Tuning a minibinder against an arylsulfatase regulator

The target was an arylsulfatase regulator from Enterobacteriaceae.

Target sequence: MIDLTAEQRQLAKIVHDYASRFPQTADGDAQLLQGCYDYMDAFKRGMDSTSKVQMDYICLQYPGYFRFAKWMERLAQGIADGVIGVPKDH

Starting binder: GLSEKELEEIETKISKKKLKKLKKYLEKNSNDKKAKKLIKEIDKLLNAEYVTGFEVIKIAFKVVWYLFN

Modelled complex:
């Protein structure tokens, strides 16, 4: 049985609920990315506090969390390719 | 279908390609201690026999976090 702390569940749900607001379309993805900065801290805290087994469980139970995670990966790859710019106000 | 071992090998190849791209970016665009630590973490994964897509996601997010903060 995979057990999560209350904090781990709350962090996963925060990120999941955010990502789940947007349809899985190009426009929905763009909206997700436009607002994602405000949820990166919750995502970071969740990633830093979970084991690999717990993370696999989170991604199955909270599919929006996995969608957010994949977009963070795509964002990093796009920046590395020069296709996506790095915000200068941070 | 493909065996579990064959799937792990394909996953590792894809993962390492993504990691090499992130490493090259950090080397070209950053020279501080945080970037060097990330590069060292990436090198560790590049030397591993099996690298999951989740390990790539974790590194990729650390790069995003580094760039935005």
């Amino acid at each position: 049985m995979i057990d999560l702390t209350a904090e781990q569940r709350q962090l996963a749900k925060i990120v999941h609920d955010y990502a789940s607001r947007f349809p899985q379309t190009a426009d929905g993805d763009a909206q997700l990315l436009q607002g994602c900065y405000d949820y990166m801290d919750a995502f970071k805290r969740g990633m830093d506090s979970t084991s690999k087994v717990q993370m696999d469980y989170i991604c199955l139970q909270y599919p929006g969390y996995f969608r957010f995670a994949k977009w963070m990966e795509r964002l990093a790859q796009g920046i590395a390719d020069g296709v996506i710019g790095v915000p200068k106000d941070h | 279908g493909l065996s579990e071992k064959e799937l792990e090998e394909i996953e590792t190849k894809i993962s390492k390609k993504k990691l090499k791209k992130l490493k090259k970016y950090l080397e070209k665009n950053s020279n501080d201690k945080k970037a060097k630590k990330l590069i060292k973490e990436i090198d560790k994964l590049l030397n591993a026999e099996y690298v999951t897509g989740f390990e790539v996601i974790k590194i990729a997010f650390k790069v995003v976090w580094y760039l935005f903060n």

All structures and binding effects here were computed, and only experiments could confirm them.

The first step, K21Y+I57Y, sent computed binding down sharply. In the starting binder, Lys21 formed a salt bridge with target Asp81, and Ile57 lay against target Ala69, Lys70 and Glu73. The variant could not be placed reliably, so lost charge pairing and crowding by tyrosine were only possible explanations.

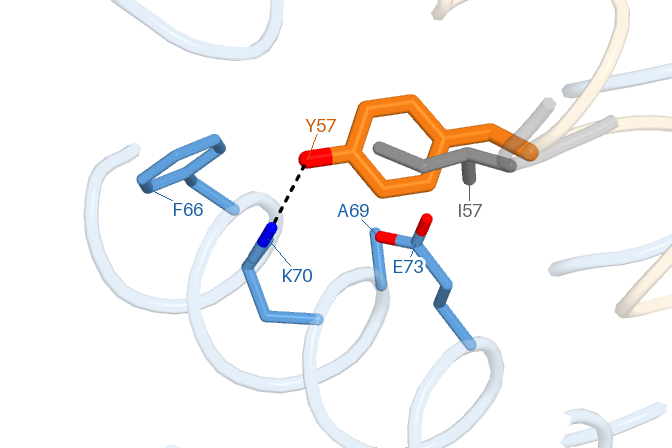
I57Y beside target Phe66, Ala69, Lys70 and Glu73, with the old side chain gray, the new one orange and target residues blue. Here and below, any dashes link polar atoms that lie close in one sampled model; the description keeps to bonds found in a majority of the models.

L7I+K62M was predicted to strengthen binding, and this variant became the working design. Neither position touched the target steadily before or after mutation, so the contacts did not explain the gain.

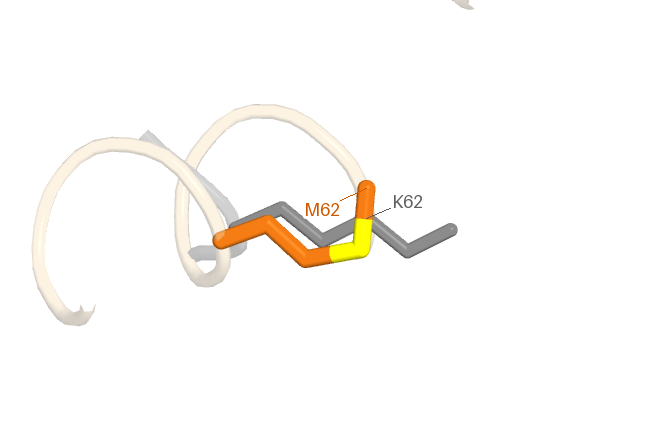
K62M, with no target residue near enough to draw.

With Y25E+F68K, the design was far less likely to bind, by the model. Binder Tyr25 had covered target Ile79 and Ala80, while binder Phe68 had met target Tyr37, Met40, Leu75 and Pro87. No dependable complex emerged, plausibly because charges suited these largely nonpolar patches poorly.

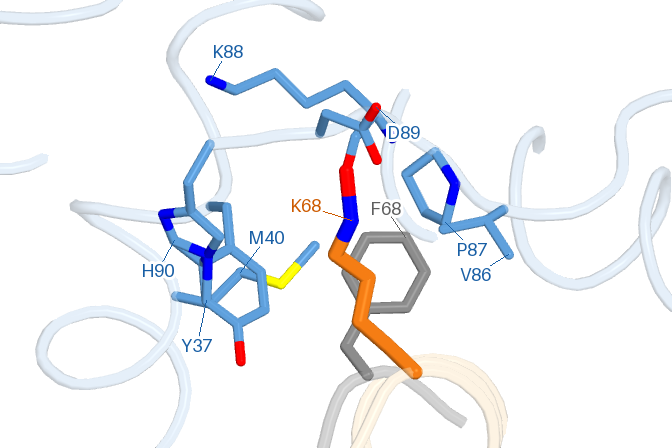
F68K near target Tyr37, Met40, Val86 and Pro87.

K18N+V64L greatly lowered computed binding. Binder Asn18 kept a backbone hydrogen bond with target Gln77 but lost lysine's salt bridge to target Glu73. Binder Leu64 added target Met72 to valine's partners, Met40, Leu75 and Ala76, while binder Leu67 and Phe68 lost some packing. The missing charge, the extra bulk or both could have been responsible.

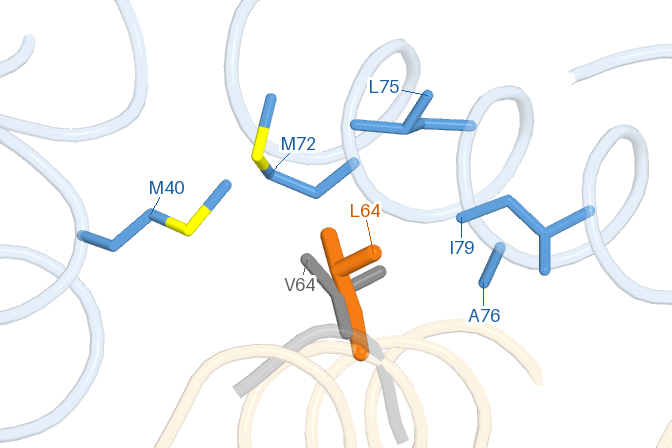
V64L among target Met40, Met72, Leu75 and Ala76.

A60V+F61S was predicted to weaken binding severely. The ring of binder Phe61 had nestled among target Met40, Phe43, Lys44, Met47 and Met72, whereas serine reached only Phe43 and Met47. Binder Val60 gained contact with target Met72 and Ala76, but the binder shifted and shed contacts elsewhere. An underfilled hydrophobic pocket was a likely cause.

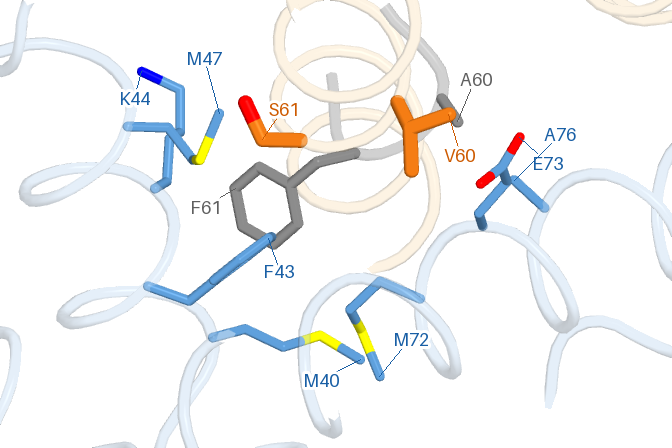
F61S and A60V with target Met40, Phe43, Met47, Met72 and Glu73.

Under L22F+Y25S+T52I+V56P, computed binding fell steeply. Binder Leu22 and Tyr25 had lain along the target stretch from Ala76 to Ala80, binder Val56 had touched target Glu73, and binder Thr52 had only grazed target Lys52. The variant had no reliable placement. Proline may have disturbed the binder's third helix, but its effect could not be separated from the others.

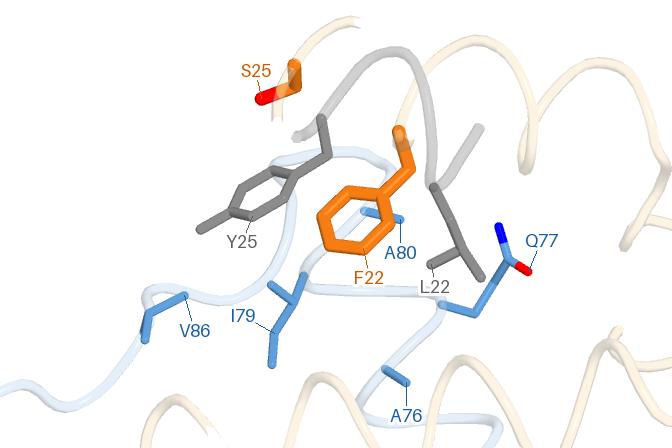
L22F and Y25S facing target Ala76, Gln77, Ile79 and Ala80.

F54M+K58V made the design more likely to bind, by the model, and both mutations were carried forward. Binder Met54 preserved phenylalanine's contact with target Met55. Binder Val58 touched target Met47, as lysine had, and also reached Met55. A nonpolar side chain probably suited these methionines better than a charged one, although neither mutation was tested alone.

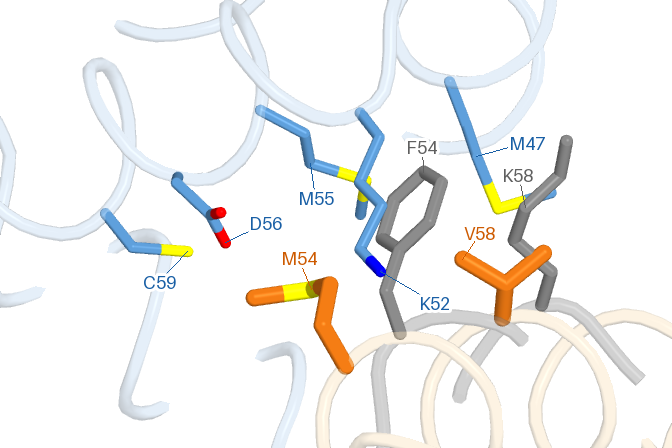
F54M and K58V beside target Met47, Lys52, Met55 and Asp56.

S15A+A60N+V63I+N69Q raised computed binding, and all four mutations joined the working design. Where binder Ala60 had touched only target Glu73, asparagine also met Ala76 and hydrogen-bonded to Gln77. Binder Ile63 reached target Ala76, which the shorter valine had not steadily done. Binder positions 15 and 69 had little or no target contact in either form. The new hydrogen bond and packing may have supplied the gain, even as binder Ile57 lost touch with target Ala69 and Glu73.

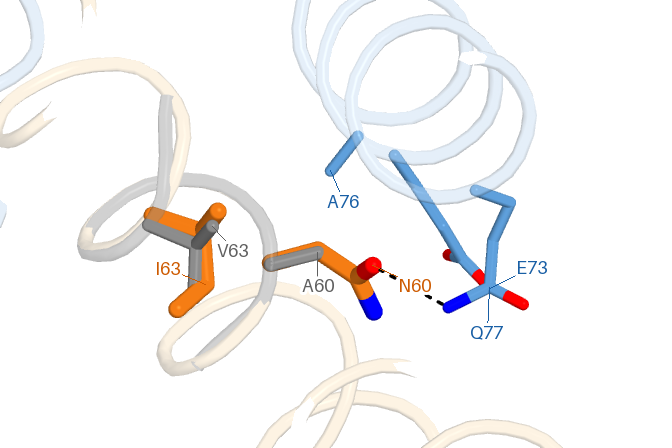
A60N and V63I with target Glu73, Ala76 and Gln77.

The next step, F61I+W65I, was predicted to weaken binding greatly. Binder Ile61 lost phenylalanine's contacts with target Met40 and Lys44. Binder Trp65 had spanned target Met40, Asp41 and Lys44, and isoleucine no longer reached Asp41. Both replacements were hydrophobic, which suggested that the size or flat shape of at least one ring mattered.

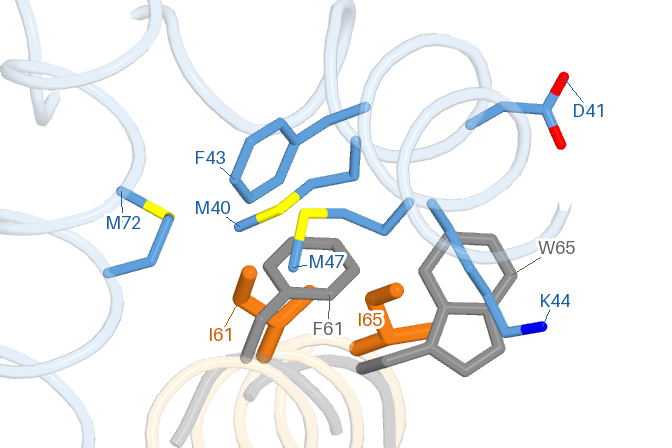
F61I and W65I against target Met40, Asp41, Phe43 and Lys44.

L22S+W65L left the design much less likely to bind, by the model. Binder Ser22 traded leucine's packing against target Ala76 for a hydrogen bond to Gln77. Binder Leu65 merely brushed target Met40, giving up tryptophan's broad coverage. The new polar contact apparently could not repay the lost packing.

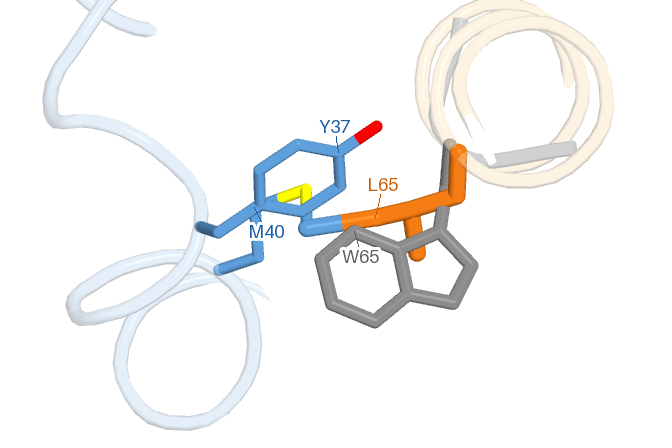
W65L near target Tyr37 and Met40, with the old binder laid onto the new pose.

Computed binding dropped sharply with M54A+N60D, and no trustworthy complex was found. Binder Met54 had rested against target Lys52, Met55 and Asp56, a surface that alanine was probably too short to cover. Aspartate at binder position 60 would also have put a negative charge beside target Glu73 and removed the amide available to bond with target Gln77.

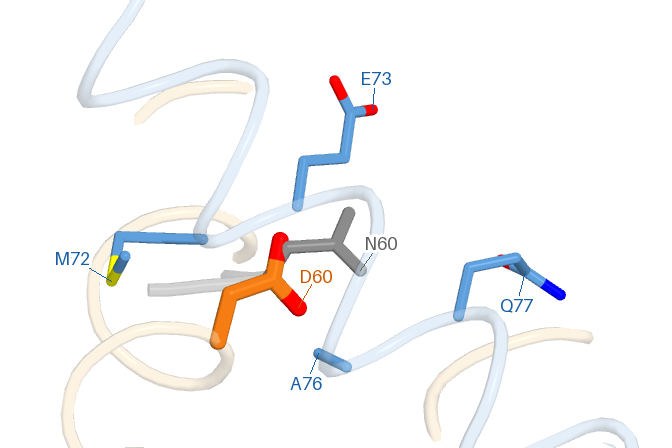
N60D beside target Met72, Glu73, Ala76 and Gln77.

Y25L+M54Q was predicted to weaken binding by a wide margin. Binder Leu25 still touched target Ile79 and Ala80, while binder Gln54 kept target Met55 but lost Lys52 and Asp56. Binder Val58 also parted from target Met55. Looser packing there may have contributed, as may the loss of tyrosine's broad ring.

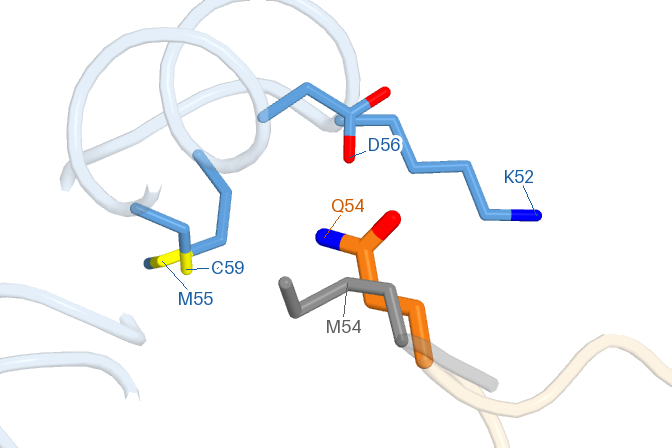
M54Q with target Lys52, Met55, Asp56 and Cys59.

After F61E+I63M, the design was far less likely to bind, by the model, and its position on the target was uncertain. Binder Ile63 had touched only target Ala76, whereas binder Phe61 had filled the methionine-rich pocket around target Phe43. The cost of burying a charge there seemed the likelier cause.

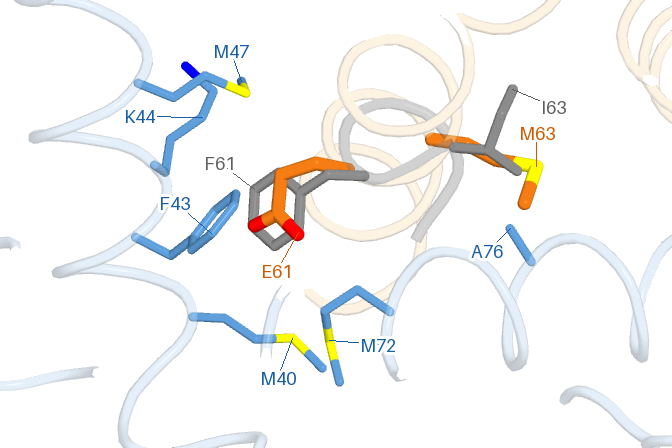
F61E and I63M near target Phe43, Met47, Met72 and Ala76, with the variant laid onto the earlier design's pose.

Y25M+F61V+V64I+F68Y brought computed binding far down and gave no reliable complex. Binder Phe61, Val64 and Phe68 had all converged on target Met40, with binder Tyr25 over target Ile79 and Ala80. The replacements remained largely hydrophobic, hinting that this surface required particular shapes as well.

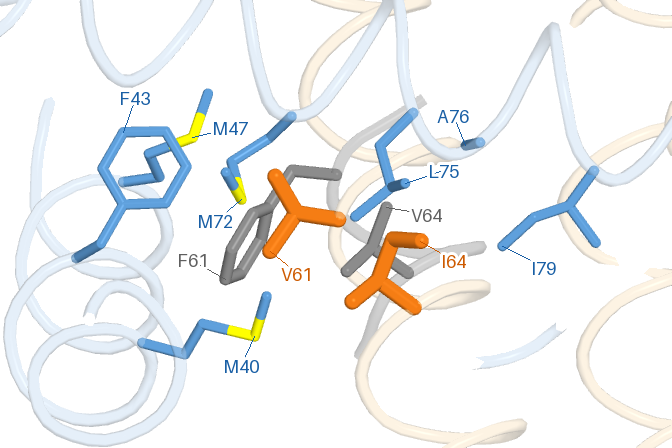
F61V and V64I among target Met40, Phe43, Met72 and Leu75.

L22Y+I57N+F61V+W65E was predicted to weaken binding markedly. Binder Tyr22 gained a hydrogen bond to target Gln77, and binder Glu65 formed a salt bridge with target Lys44. However, binder Val61 fell short of target Met47, and polar binder Asn57 sat against target Phe43 and Met47 instead of Lys70. The added polar bonds seemed a poor exchange for the aromatic packing they accompanied the loss of.

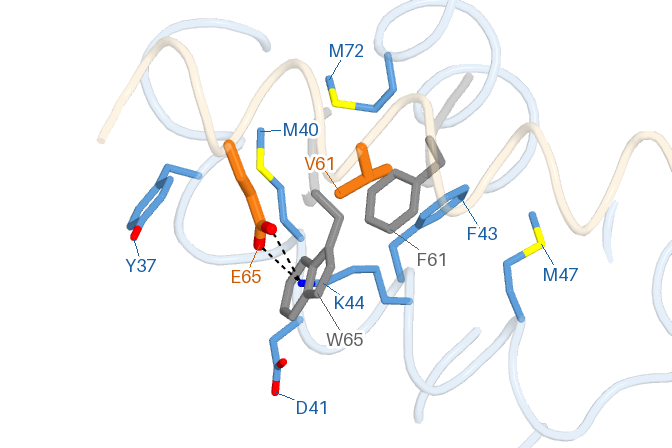
F61V and W65E with target Met40, Phe43, Lys44 and Met47.

With N60T+W65L, computed binding went down steeply, and the binder could not be positioned with confidence. Threonine may have been too short to keep binder Asn60's hydrogen bond to target Gln77. Leucine at binder position 65 had earlier failed to cover tryptophan's patch and may have done so again.

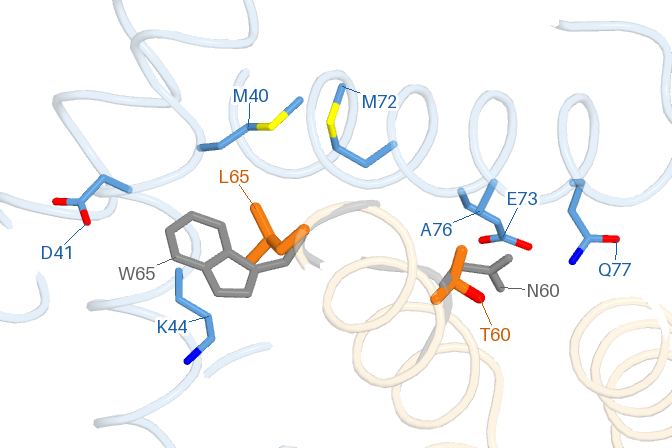
N60T and W65L near target Met40, Lys44, Glu73 and Gln77, with the variant laid onto the earlier design's pose.

The best design overall was therefore the working design from the eighth step, carrying L7I+S15A+F54M+K58V+A60N+K62M+V63I+N69Q. By the model, it was far more likely to bind than the starting binder, and its interface was predicted with confidence.

Final binder: GLSEKEIEEIETKIAKKKLKKLKKYLEKNSNDKKAKKLIKEIDKLLNAEYVTGMEVIVINFMIVWYLFQ

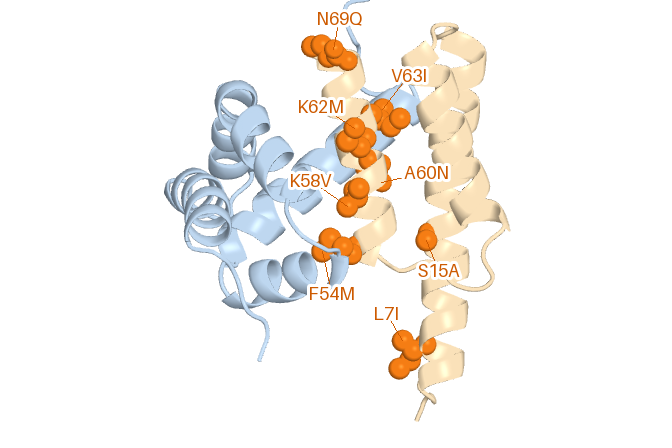
The final complex, with the target pale blue, the binder pale orange and side chains that differ from the start as orange spheres.

For this target, the predictions favored a hydrophobic face on the binder's third helix: Phe61 in the pocket formed by target Met40, Phe43, Met47 and Met72, with broad Trp65 and Phe68, compact Val64 and nonpolar Leu67 continuing the surface. They also favored nonpolar Met54 and Val58 against target Met55, and a neutral hydrogen-bonding Asn60 beside target Glu73 and Gln77. In the final complex, binder Met62 lay against target Lys44 and Met47, and binder Ile63 against target Ala76. On the binder's first helix, the favored arrangement kept Leu22 and Tyr25 for packing, with Lys18 and Lys21 paired to target Glu73 and Asp81, respectively.

The predictions disfavored variants that shrank the binder's aromatic residues at 25, 61 or 65, put charge on nonpolar patches, or placed an acid beside target Glu73. Because mutations always came in groups, these preferences remained inferences for any single position.